# Side-chain swaps in a minibinder against a Vibrio PilZ domain protein

The target, a PilZ domain-containing protein from Vibrio: MANRKFQLLMSEFAQLTNGKSINLNADQSLACHYSGMDCYVEDGARIGLHGQILVIVPIVKKLAARQQVRLNSSFDLTRDGYVAEVKSYGCCFVRHLVAPEHPQVLLKFLSETVSVVNKLKSEITKNVAS

The starting minibinder, 91 residues long: MTWEEVKEQVEQFKKFFGLFLAFHGKPIKEGTLTPEELRFIKLLLEALINRYEILQRKLKKVDAPPEEKAKVKKILNEWEALLKEVEKQLQ

Computed backbone of the complex, before any changes:
Amino acid sequence: MANRKFQLLMSEFAQLTNGKSINLNADQSLACHYSGMDCYVEDGARIGLHGQILVIVPIVKKLAARQQVRLNSSFDLTRDGYVAEVKSYGCCFVRHLVAPEHPQVLLKFLSETVSVVNKLKSEITKNVAS
Amino acid sequence: MTWEEVKEQVEQFKKFFGLFLAFHGKPIKEGTLTPEELRFIKLLLEALINRYEILQRKLKKVDAPPEEKAKVKKILNEWEALLKEVEKQLQ
């Protein structure tokens, strides 16, 4: 049975953020623009995180493996999220949460996620010259 | 340091582990990774196991509930098993 709770939440969230579905039938993702960043929201069931929502925010197009390990090992920076290569989006910061009933909860979660991505971008820039 | 402070770290690591498995678990089990990808995952697993061992010691210090200590130990065992599998595929 299709995840109707996820579909309803995405519809409500899209209205709240003026977001648009991109390849919804294929990837079931919502693309939106928040705080100057492209952001994607997906049903976690596709990767085995049932009842979860993925929030995916691109950091850079490509990041060296050594830097990905460094960032993922820096618990103070990433906390509960993961830095990963995500096909079509590049190197992204990914978080997840239990699908909330209200889209405002998801918006707050996205806002927090974008805040971390800004810090990650700064950390990556500081290490480019070394 | 209090159990509540350590509990937050445990929850954050659980969410991180779930994402790690979501991205890498199936490729590791299916053996579809290149040697370069396996070396990356090995380095990451080694660093994460070290962080989890530190977290496990914190749980003992704050006299955490036995069920929470068991959950962390189970996750650590799963990571160690993944590391062994990755090492096997690299030989």

The target site combines strand residues (Y82, A84, V86, V94, H96), helix residues (I47, V69, N72, S73, F75, T78) and loop residues (L49, R79, D80, G81). The binder meets it with helices 1 and 2.

None of these binders has been made or assayed, so every structure and outcome is a prediction. Each mutant is compared with the parent, the best design up to that point.

## R51→K

What does R51→K do in binder helix 2? The mutant scores level with the parent and is not kept. Arginine rests against target F75, and lysine keeps that contact while adding S73. Both are long and positively charged, which may make them interchangeable here.

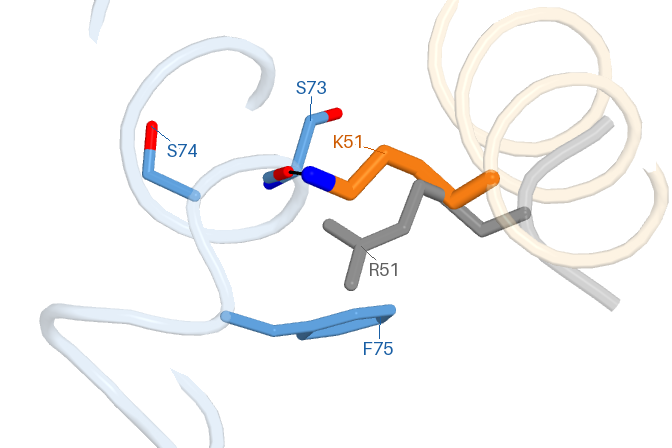
R51→K beside target S73, S74 and F75, with the old side chain gray, the new one orange and target residues blue. Throughout, dashed lines are the polar contacts of just the one model drawn; the text goes by what most predictions agree on, which may be fewer bonds.

## L19→M

How does L19→M in binder helix 1 fare? The modelled interface deteriorates sharply, so leucine stays. L19 sits among target G81, Y82, V94 and H96. Methionine leaves G81 and reaches L49 and R95, while binder K15 loses its backbone hydrogen bond to target H96. The site seems to prefer leucine's compact, branched shape.

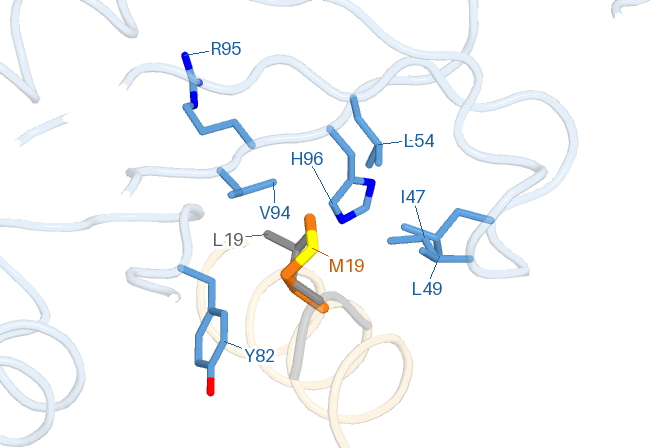
L19→M among target L49, Y82, V94, R95 and H96.

## E8→Q, L19→Y and F23→Y

What follows from E8→Q, L19→Y and F23→Y, all in binder helix 1? The mutant scores far below the parent and is dropped. It cannot be placed reliably on the target. E8 has no lasting contact in the parent, but L19 and F23 both cover target Y82 and V94. Tyrosines may crowd that hydrophobic surface or bury unpaired hydroxyls, though no swap is isolated.

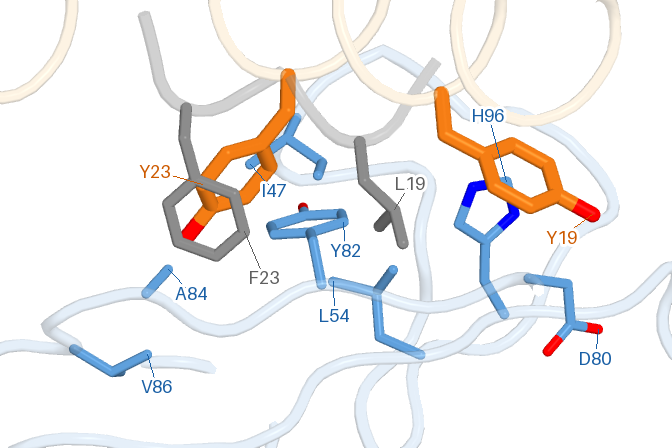
L19→Y and F23→Y near target Y82, A84, V86 and H96.

## K15→W

Does K15→W in binder helix 1 change the prediction? The modelled interaction is essentially unchanged, and lysine remains. K15 forms a salt bridge with target D80 and hydrogen-bonds to H96. Tryptophan gives up the salt bridge, keeps the bond from its own backbone to H96, and lies against target H96 and L97. The added surface plausibly offsets the lost polar contacts.

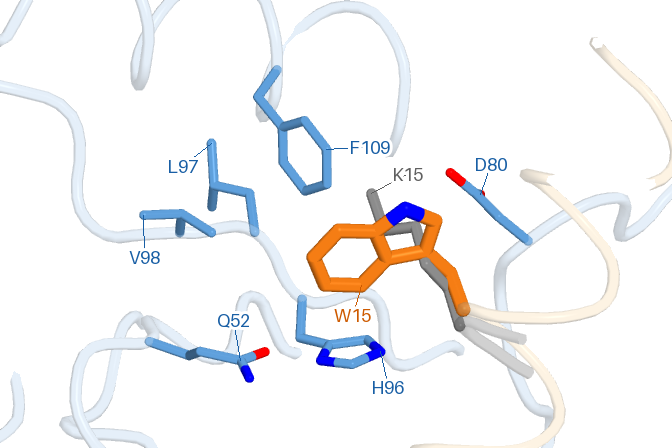
K15→W beside target D80, H96 and L97.

## Q9→L, K15→R and F16→E

Where do Q9→L, K15→R and F16→E in binder helix 1 lead? The mutant underperforms badly in silico and is discarded. No dependable binding mode emerges. In the parent, Q9 touches target F75, K15 pairs with D80, and F16 covers N72, G81 and Y82. A glutamate near acidic D80 could be unfavorable, but the three swaps cannot be separated.

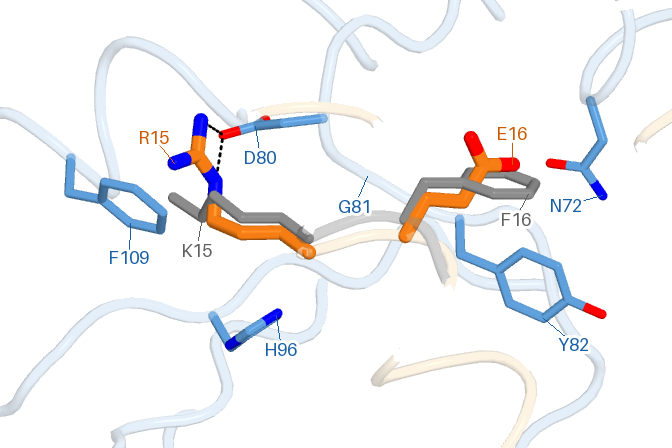
F16→E and K15→R near target N72, D80, G81, Y82 and H96.

## F13→A

What happens with F13→A in binder helix 1? The modelled interface improves, and this mutant becomes the parent. Alanine still touches target F75, as phenylalanine did. Meanwhile binder Y52 gains contact with F75, and binder R51 with target S74. Removing the ring may let helix 2 settle closer to this part of the target.

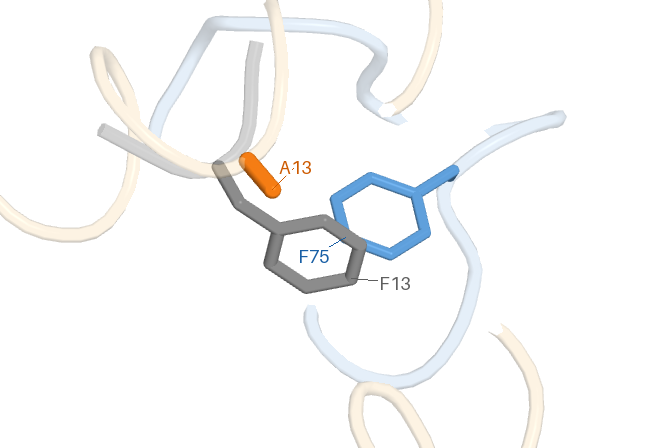
F13→A next to target F75.

## F20→W, A22→P and F23→V

How do F20→W, A22→P and F23→V in binder helix 1 compare with the parent? They score far below it and are not retained. The prediction finds no convincing placement. Originally F20 meets target Y82, A22 meets I47 and L49, and F23 spans Y82, A84, V86 and V94. Proline could disrupt the helix, valine could leave a cavity, and tryptophan could crowd its neighbors.

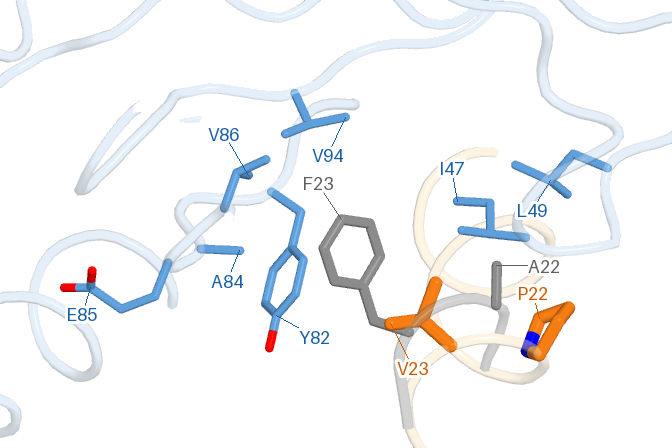
F23→V and A22→P, with the mutant overlaid on the parent's pose, near target I47, L49, Y82, A84, V86 and V94.

## R51→E

What is the effect of R51→E in binder helix 2? The modelled interaction gets weaker, so arginine stays. In this parent, R51 lies along target N72 through F75 and hydrogen-bonds to T78 and the backbones of N72 and R79. Glutamate only touches S73, and binder L44 and L55 lose target N72 and F75, respectively. A shorter, acidic side chain is poorly suited to donating bonds to backbone carbonyls, which probably contributes.

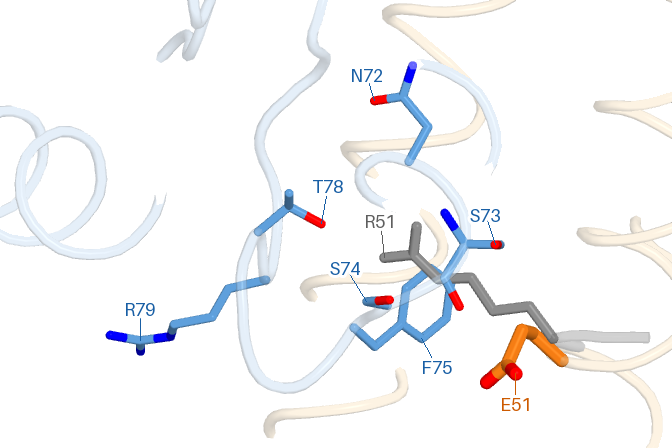
R51→E beside target N72, S73, S74, F75, T78 and R79.

## F20→Y, A22→G and L44→N

What comes of F20→Y and A22→G in binder helix 1 with L44→N in helix 2? The mutant underperforms in silico and is set aside. Tyrosine keeps target Y82, but glycine loses L49 and only grazes I47. Asparagine retains V69 while giving up N72 and Y82. Binder L43 gains target V69, yet F23 loses A84, L55 loses F75, and R51 loses its bond to T78. Thinner hydrophobic packing is a plausible shared cause.

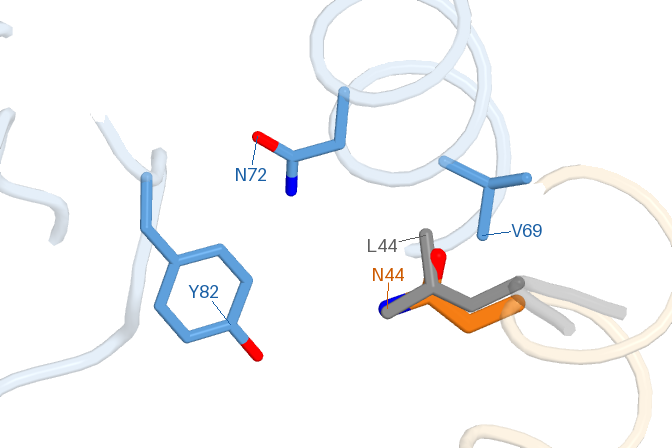
L44→N near target V69, N72 and Y82.

## F20→M and A22→I

How does binder helix 1 respond to F20→M and A22→I? The modelled interface deteriorates greatly, and the parent stands. Methionine still meets target Y82, and isoleucine still meets I47 and L49. The losses appear in helix 2: binder L44 leaves target N72, L55 leaves F75, and R51 no longer bonds to the R79 backbone. The pair may shift how the binder sits.

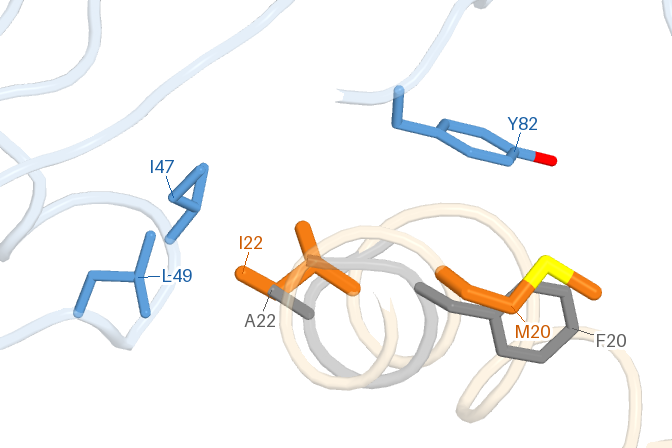
A22→I and F20→M beside target I47, L49 and Y82.

## L19→R

What does L19→R in binder helix 1 bring? This mutant scores far below the parent and is dropped. Leucine's fit among target G81, Y82, V94 and H96 gives way to an uncertain binding mode. Burying a long, charged group there is likely costly. Since uncharged methionine also fares poorly, shape probably matters as well.

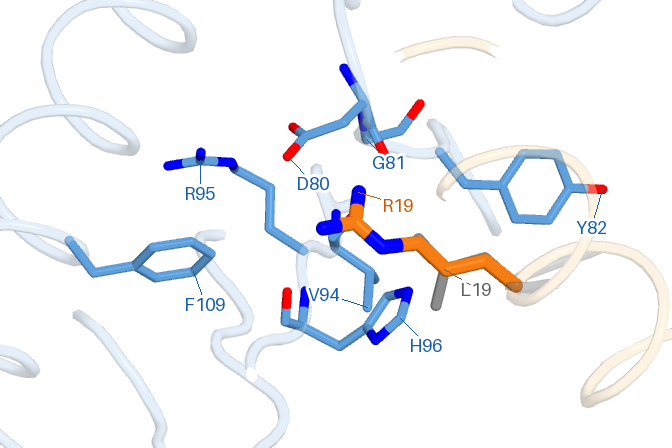
L19→R, with the mutant overlaid on the parent's pose, among target G81, Y82, V94 and H96.

## E8→N and F20→M

What results from E8→N and F20→M in binder helix 1? The modelled interaction gets weaker, and neither swap is kept. E8 only brushes target R79, and asparagine has no persistent partner. Methionine preserves the contact with target Y82, so the contacts explain little. Losing an aromatic pairing, or a weak attraction to R79, could contribute.

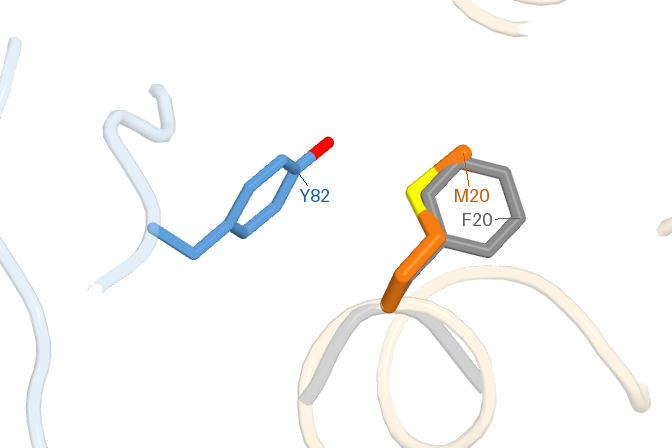
F20→M next to target Y82.

## A22→V

How does A22→V in binder helix 1 score? It comes out about even with the parent, which keeps its alanine. Both side chains touch target I47 and L49. With valine, binder K15 loses its backbone bond to target H96 and binder L44 loses target N72. A little extra bulk appears tolerable here, without any benefit.

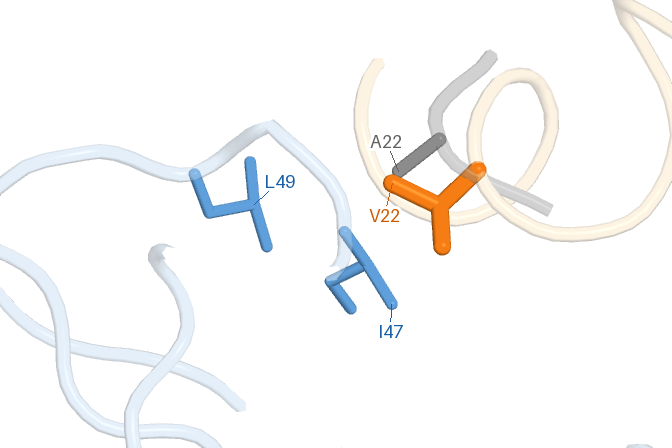
A22→V beside target I47 and L49.

## H24→M, L44→V and R51→N

What about H24→M in binder helix 1 with L44→V and R51→N in helix 2? The mutant underperforms by a wide margin in silico and is discarded. Methionine loses histidine's hydrogen bond to target Y82 and scarcely reaches the ring. Valine holds only V69, and asparagine trades arginine's network for a bond to the S73 backbone. Binder K15 also loses its bond to the target H96 backbone, and L55 leaves F75. Any of the swaps could contribute.

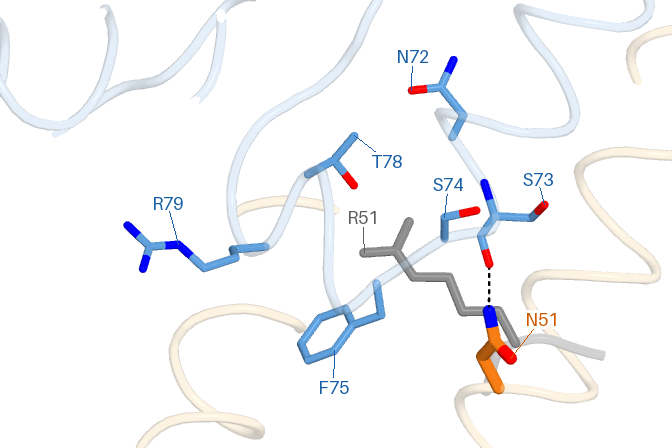
R51→N near target N72, S73, F75, T78 and R79.

## R51→N

What does R51→N in binder helix 2 do alone? The modelled interaction gets much weaker, so arginine is retained. Asparagine touches target F75 and bonds to the S73 backbone, but the bonds to N72, T78 and R79 disappear. Neutral asparagine costs more than acidic glutamate, so charge cannot be the whole explanation. Reach probably matters, consistent with lysine being tolerated in the starting design.

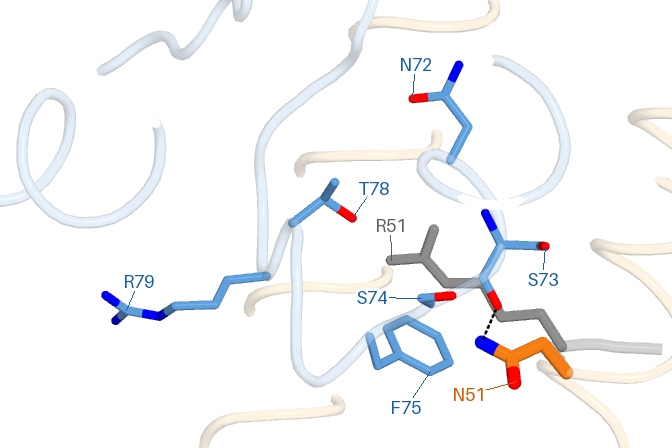
R51→N on its own beside target N72, S73, F75, T78 and R79.

## F16→K, L48→I and L82→Y

How do F16→K, L48→I and L82→Y, in binder helices 1, 2 and 3 respectively, fare together? The mutant outperforms the parent in silico, and all three swaps carry forward.

F16 covers target N72, G81 and Y82. Lysine leaves Y82, adds F75 and D80, and hydrogen-bonds to T78 and the G81 backbone. Binder position 48 loses a faint touch on target N72, and binder position 82 has no stable target contact either way. Elsewhere, binder L43 gains target V69, while Q12, A13 and H24 lose packing against R79, F75 and Y82, respectively. Lysine's amine suits this oxygen-rich stretch and may explain the gain, but it is never tried alone.

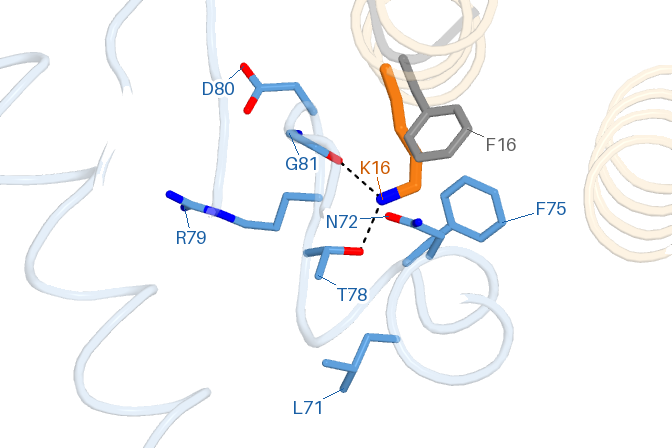
F16→K among target N72, F75, T78, D80 and G81.

## G18→L and W79→Y

What do G18→L in binder helix 1 and W79→Y in helix 3 produce? The modelled interface improves, making this mutant the parent. Glycine has no lasting target contact, whereas leucine reaches L49 and H96. Binder position 79 stays out of the interface. Binder Q12, A13 and H24 recover their lost packing, while K16, A22 and L43 lose target D80, L49 and V69, respectively. Leucine may add hydrophobic cover and steady the helix, though its share is not isolated.

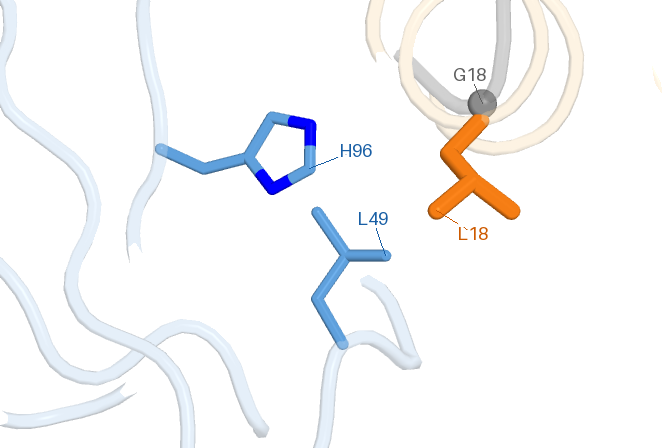
G18→L beside target L49 and H96.

## What this target wants from a binder

The best design overall carries F13→A, F16→K, G18→L, L48→I, W79→Y and L82→Y. It scores far above the start, with a confidently predicted interface.

Its sequence: MTWEEVKEQVEQAKKKFLLFLAFHGKPIKEGTLTPEELRFIKLLLEAIINRYEILQRKLKKVDAPPEEKAKVKKILNEYEAYLKEVEKQLQ

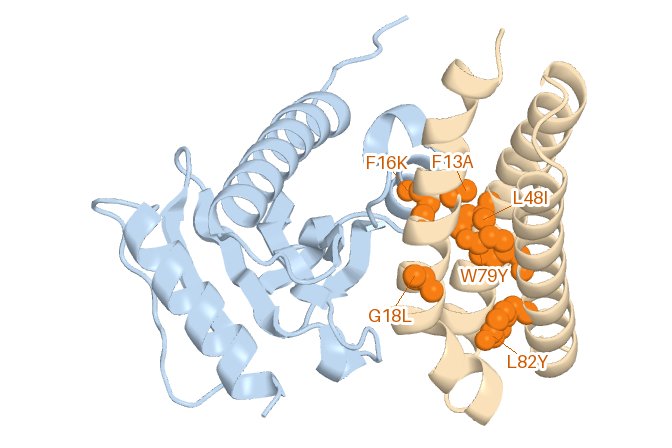
The whole final complex, with the target pale blue, the binder pale orange and side chains that differ from the start as orange spheres.

The predictions favor a hydrophobic center on binder helix 1. Leucine at 19 has the clearest support, and F20 and F23 join it around target Y82, with H24 supplying a hydrogen bond. Position 22 accepts alanine or valine beside target I47, and leucine at 18 covers L49 and H96. On helix 2, F40 and L44 lie against target V69.

Near target F75, the predictions favor a small residue at binder position 13, with Y52 and L55 also meeting the ring. Long, basic side chains suit the neighboring polar stretch: K16 bonds to target T78 and the R79 and G81 backbones, and K15 pairs with D80, although tryptophan does about as well at 15. Position 51 favors arginine or possibly lysine, even though R51 touches only F75 in the final model.

The swaps most clearly disfavored are methionine or arginine at binder position 19 and asparagine or glutamate at 51. Replacing F20, F23, H24 or L44, or putting proline, glycine or isoleucine at 22, also looks risky, but that evidence comes only from combined swaps.